A binder for this winged helix-turn-helix domain-containing protein from bacteria faces a mixed chemical problem. The target's helices carry both hydrophobic and charged side chains, and covering the former risks burying the latter without partners. An 87-residue minibinder is altered here by swaps, each mutant being compared with the parent sequence, the best design so far. All structures and effects on binding come from prediction, not laboratory measurement.

Target: TELPLTRKEFEILLLLVQNKGRTLTHEIILSRIWGYDFEGDGSTVHTHIKNLRAKLTENIIKTIRGVGYRLEES

Starting binder: GSALIKLVKSLKSSGTKHKRLLKELIEVLINQTPPGSDDLKELKKLYEDVAPSIDNGDDEDDEDDEFDDDDDEFDAAFDDEEEEEES

Folding the sequences together gives this model.
Amino acid sequence: TELPLTRKEFEILLLLVQNKGRTLTHEIILSRIWGYDFEGDGSTVHTHIKNLRAKLTENIIKTIRGVGYRLEES
Amino acid sequence: GSALIKLVKSLKSSGTKHKRLLKELIEVLINQTPPGSDDLKELKKLYEDVAPSIDNGDDEDDEDDEFDDDDDEFDAAFDDEEEEEES
């Protein structure tokens, strides 16, 4: 299976792996990937996560409703 | 575990332009993997295969410009598919 990830998708993946097993809030992901002075909101993260999930064959990214995302290997 | 190693292999075989990020991903996995494990051995091999091609243009192509979102994206929070609440 081939995974042509964009830069932002890859950066989000890396951040989640760095914090494997921990829930990262939308705000944390925004600040780490786009910077704390970025004027976007959590919908930007959601869109990239959605695209990233569509490119993964394993279901390793979990949505924590109302909070953020967590990478889990299961 | 093996799911992330499989992911690394898929990223490598797909020929991703983001080799620096792939290398960083492997480094993180190595740091998370117990010494002496088979996973660590495999990760180290994958790391060497990626090679330090840091100057070959790990620039963006358009990954941060996918704007499907606008001002009403807060209403899209119902796109959550899991109900695990952090406590």

Problem: What do K6F in the binder's first helix and E73D in its acidic tail do?

Solution: Predicted binding is essentially unchanged, so the parent stays. The binder settles differently, and Lys6's salt bridge to target Glu58 gives way to Phe6 grazing target Thr57, suggesting that the bridge is dispensable. Binder position 73 makes no lasting contact either way.

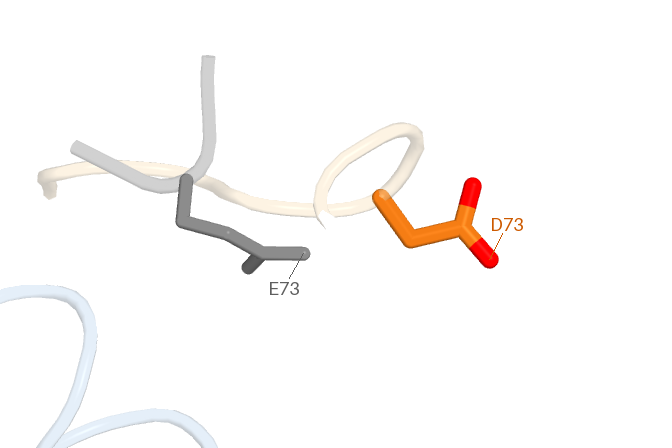
E73D, with no target residue near enough to draw; close-ups show old side chains gray, new ones orange and target residues blue. Dashes in these pictures mark polar contacts in a single prediction; a bond that most other predictions lack is treated as absent in the text.

Problem: How does a mutant fare with L4M in the first helix, Q32V in the second and E82D in the tail?

Solution: Predicted binding is weaker, and the mutant is dropped. Met4 keeps target Leu71 and gains Ile60, but loses Leu4's contact with target Val17 and backbone hydrogen bond to target Glu73. Val32 cannot reproduce Gln32's hydrogen bond to the target's Val17 backbone. These losses may outweigh Asp82's new bonds to target His46 and Arg53.

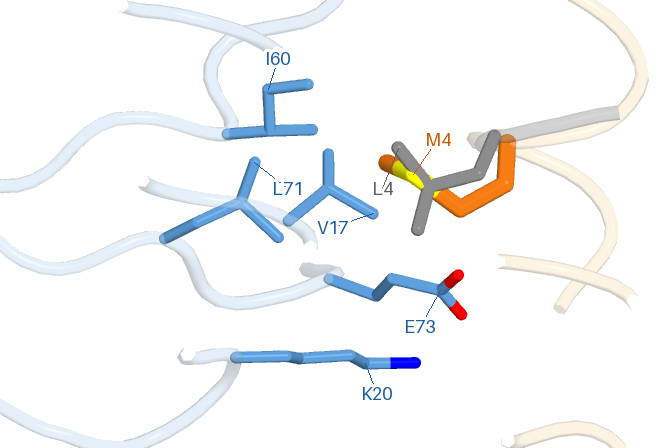
L4M with target Val17, Lys20, Ile60, Leu71 and Glu73.

Problem: What if the tail takes the hydrophobic swaps E60M, E66F and E81L?

Solution: The computed effect is neutral, and the parent remains. None of the new side chains finds a steady partner. The salt bridges from binder Glu81 to target Arg53 and binder Glu63 to target Arg7 vanish, apparently at little cost.

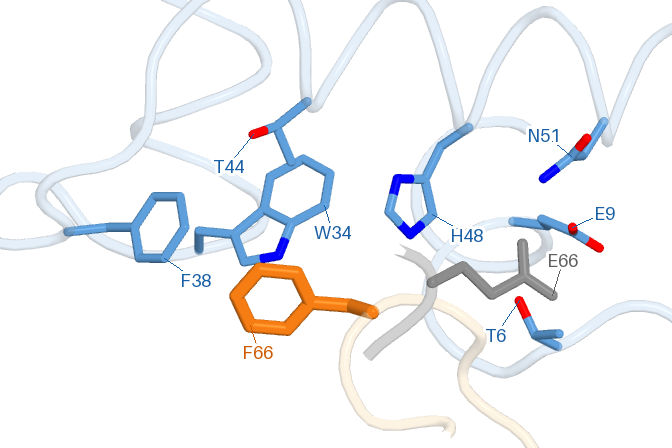
E66F with target residues including Thr6, Trp34 and Phe38.

Problem: What follows from L21I in the second helix and D69N in the tail?

Solution: Predicted binding holds level, and neither swap is kept. Ile21 stays against target Phe10 while trading Glu11 for Leu14, so either hydrophobic shape seems acceptable. Asn69 newly touches target His48.

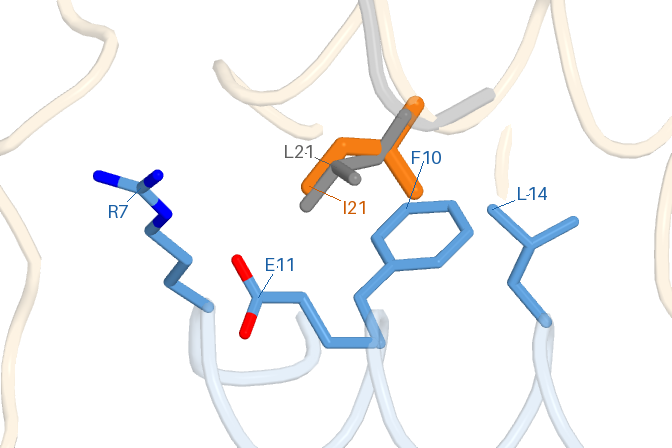
L21I with target Arg7, Phe10, Glu11 and Leu14.

Problem: How do K6R and L11Q in the first helix combine with P52Q in the third?

Solution: Predicted binding is stronger, and this mutant becomes the parent sequence. Arg6 retains the salt bridge to target Glu58 and adds a hydrogen bond to target Thr57. Gln11 lies against target Leu5 and Phe10 as leucine did, but also reaches Pro4 and hydrogen-bonds to the Leu5 backbone, which a leucine side chain cannot do. Gln52 stays off the target. The new bonds may help, but the binder also repositions, and no swap can be credited alone.

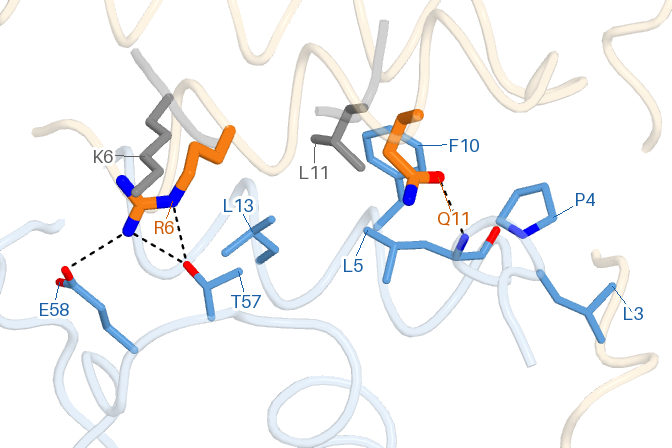
L11Q and K6R with target residues including Pro4, Leu5, Phe10, Thr57 and Glu58.

Problem: What happens when D69A and D80A trim the tail?

Solution: Predicted binding hardly moves, so the parent stands. The alanines give up contact with target His48 and faint touches on target Thr63 and Arg65. Binder Asp64 meanwhile pairs with target Arg7, suggesting that the tail can rearrange its contacts.

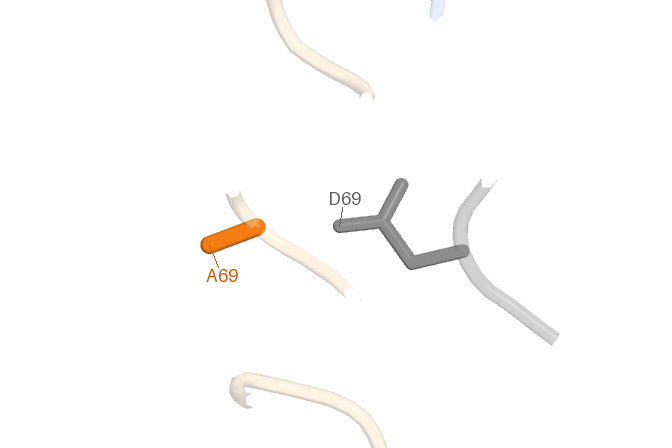
D69A, with no target residue close enough to show.

Problem: What comes of the tail swaps E66Q, D72N and E85V?

Solution: They are computed to be neutral and are set aside. Gln66 loses the glutamate's contact with target Lys8, Asn72 only skims the target around Thr47, and position 85 remains unengaged.

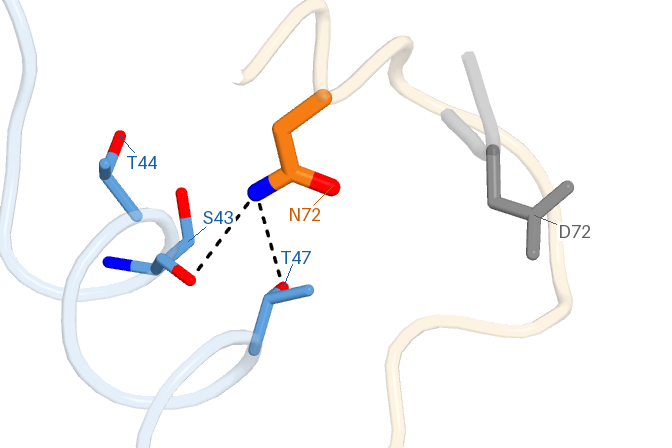
D72N with target Ser43, Thr44 and Thr47.

Problem: What is the effect of L4Y in the first helix, L25N in the second and E86N in the tail?

Solution: The combination is computed to be strongly unfavorable and is discarded. No reliable bound arrangement emerges, so only the old contacts offer clues. Leu4 lay against target Val17, Ile60 and Glu73, where tyrosine may be too bulky. Leu25 covered target Leu14 and Val17, a poor setting for polar asparagine. Glu86 merely brushed the target.

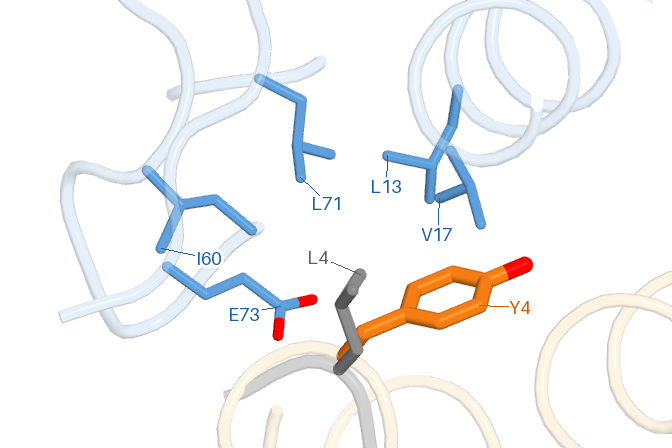
L4Y with target Leu13, Val17, Ile60, Leu71 and Glu73.

Problem: Where does R6G in the first helix lead, together with D75S and E81K in the tail?

Solution: Predicted binding stays about the same, as does the parent. Gly6 forfeits the bonds to target Thr57 and Glu58, again suggesting that this position contributes little. The tail swaps remove only glancing contacts with target Ser43 and Arg65.

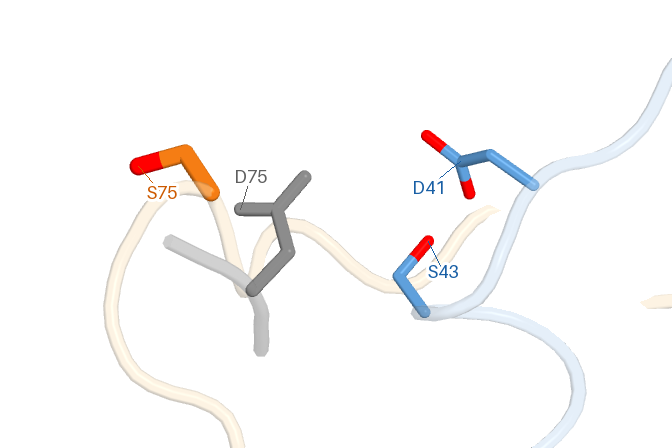
D75S with target Asp41 and Ser43.

Problem: What do L7I and S13R do to the first helix?

Solution: The pair is computed to be favorable, and both enter the parent sequence. Ile7 keeps leucine's contact with target Leu56 and adds Glu58 and Ile60. Arg13 forms a salt bridge with target Glu2, where serine had no stable contact. As the binder adjusts, its Leu4 regains target Leu71 and its Leu25 regains target Phe10. Better hydrophobic fit, the new charge pair or both could be responsible.

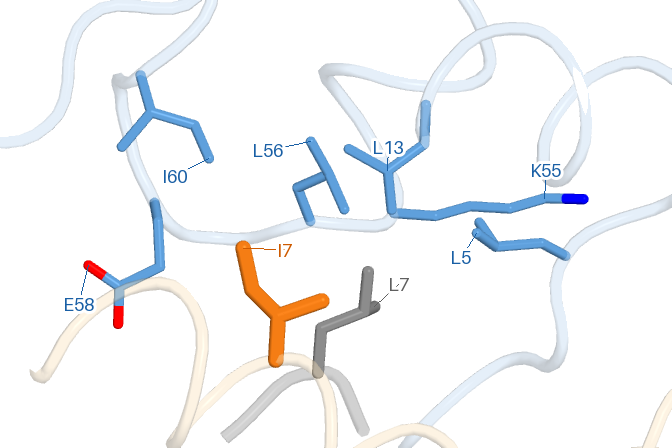
L7I with target residues including Leu56, Glu58 and Ile60.

Problem: How does the binder respond to S14A in the first helix and E24R in the second?

Solution: No clear change in binding is predicted, and neither is adopted. Ala14 touches target Glu2 and Pro4 just as serine did, so the hydroxyl seems unnecessary. Arg24 rests on target Leu14 as glutamate did.

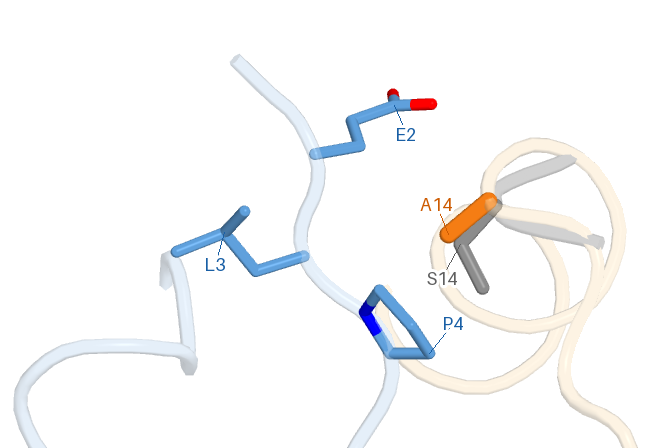
S14A with target Glu2, Leu3 and Pro4.

Problem: And if E24R is paired with E63D in the tail?

Solution: Predicted binding is comparable, leaving the parent in place. Arg24 again meets target Leu14, probably through the hydrocarbon stretch it shares with glutamate. Binder position 63 is unengaged before and after.

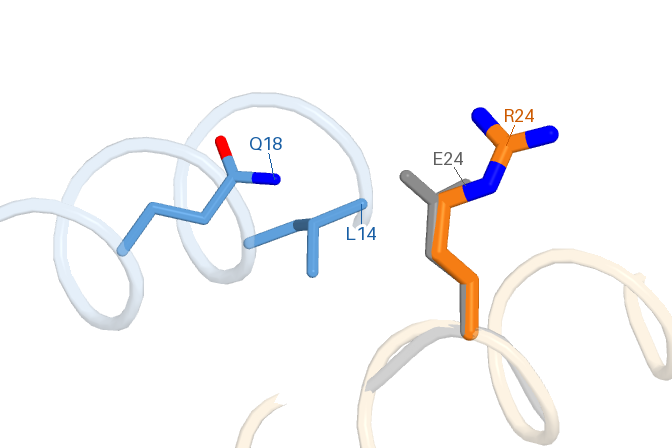
E24R with target Leu14 and Gln18.

Problem: What about Q11V in the first helix with D70F in the tail?

Solution: The mutant ties with the parent in predicted binding and is not retained. Val11 loses glutamine's hydrogen bonds to the backbone of target Leu3 and Leu5, but lies against Leu5 and Phe10, so hydrophobic contact may compensate. Phe70 loses a faint touch on target Trp34.

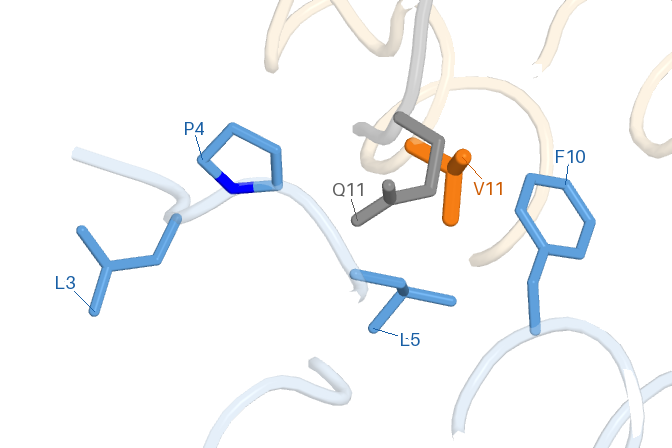
Q11V with target Leu3, Pro4, Leu5 and Phe10.

Problem: What results from E66A and E86V in the tail?

Solution: Computed binding is much as before, and the parent continues. Ala66 gives up a salt bridge to target Lys8, while Val86 gains contact with target Arg65. An exposed charge pair competes with water, which may limit its worth.

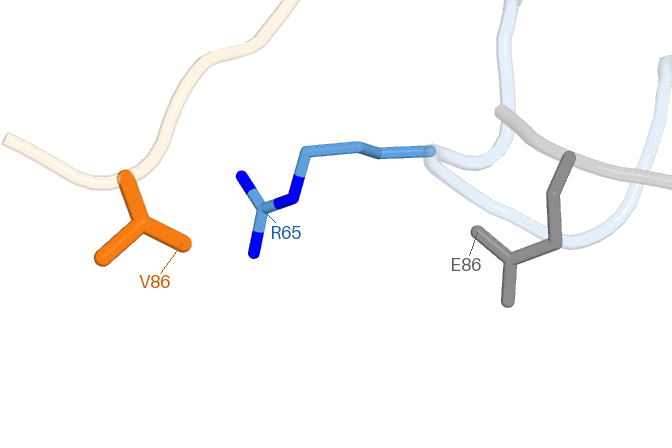
E86V with target Arg65.

Problem: How do S10H in the first helix, L25H in the second and E85R in the tail work out?

Solution: Predicted binding is far weaker, so the swaps are rejected. His10 gains a hydrogen bond to target Glu2, though binder Arg13 loses its close fit there. His25 leaves target Phe10 and puts a polar ring against Leu13, Leu14 and Val17. Arg85 loses glutamate's contacts with target Arg65 and Gly66. Position 25 is a likely culprit, since both mutants making it polar fare badly, but it never changes alone.

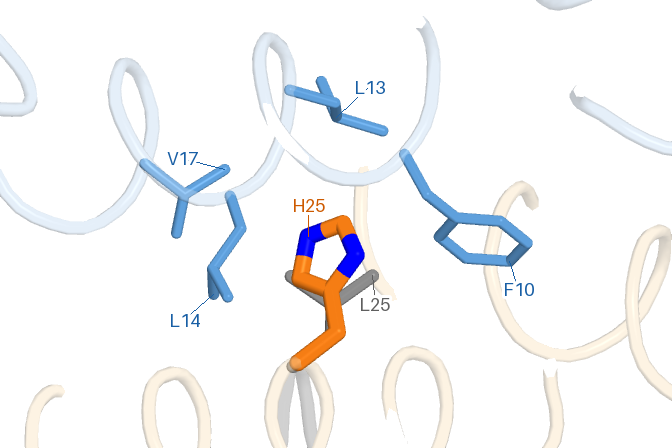
L25H with target Phe10, Leu13, Leu14 and Val17.

Problem: What does E24K in the second helix do alongside D70N and E84A in the tail?

Solution: Predicted binding is steady, and the parent is kept. Lys24 preserves the contact with target Leu14, and Asn70 exchanges a faint touch on target Trp34 for one on Thr47. Ala84 loses a hydrogen bond to target His46 and a salt bridge to target Arg53 without evident penalty.

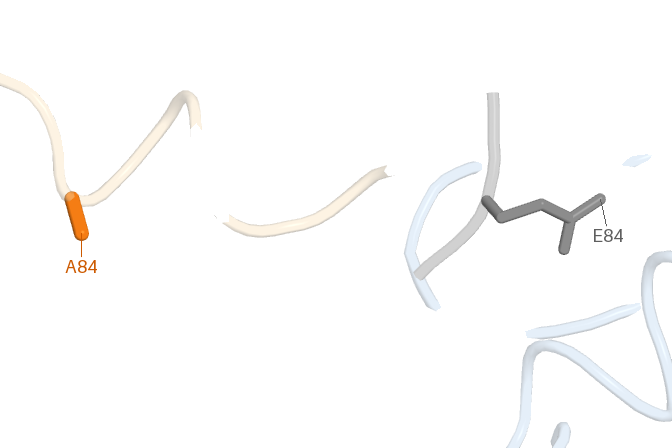
E84A, with no target residue within drawing range.

The best design carries K6R, L7I, L11Q, S13R and P52Q. Its predicted binding is far stronger than the starting binder's, and its interface is modelled with confidence.

Final binder: GSALIRIVKSQKRSGTKHKRLLKELIEVLINQTPPGSDDLKELKKLYEDVAQSIDNGDDEDDEDDEFDDDDDEFDAAFDDEEEEEES

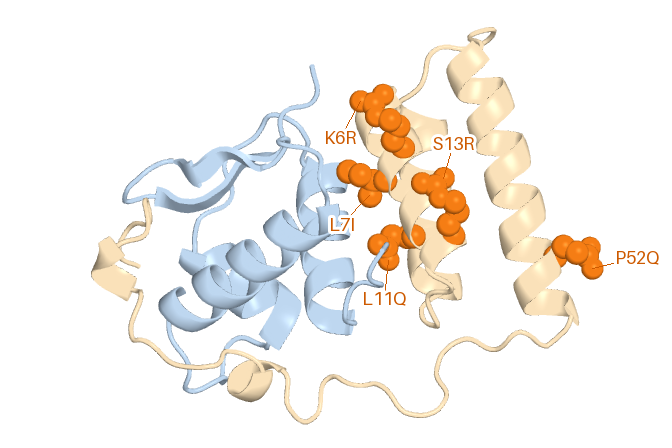
The final complex, with the target pale blue, the binder pale orange and side chains that differ from the start as orange spheres.

The predictions favor a hydrophobic interface carried by the binder's first two helices. Binder Leu4 and Ile7 cover target Val17, Leu56, Ile60 and Leu71, while binder Leu21, Leu22 and Leu25 gather around target Phe10, with Leu25 extending to Leu14 and Val17. At the edges, the favored design sets binder Arg13 against target Glu2, Gln11 against the backbone of target Leu3 and Leu5, and Gln32 against the backbone of target Val17.

Binder position 11 also tolerates valine, 14 alanine and 21 isoleucine, and 24 accepts a long side chain of either charge. Position 6 and the individual tail salt bridges appear dispensable, and hydrophobic swaps in the tail bring no predicted gain. Although the evidence comes from combined swaps, the predictions argue against a polar residue at binder position 25, methionine or tyrosine at 4, and losing the hydrogen bond at 32.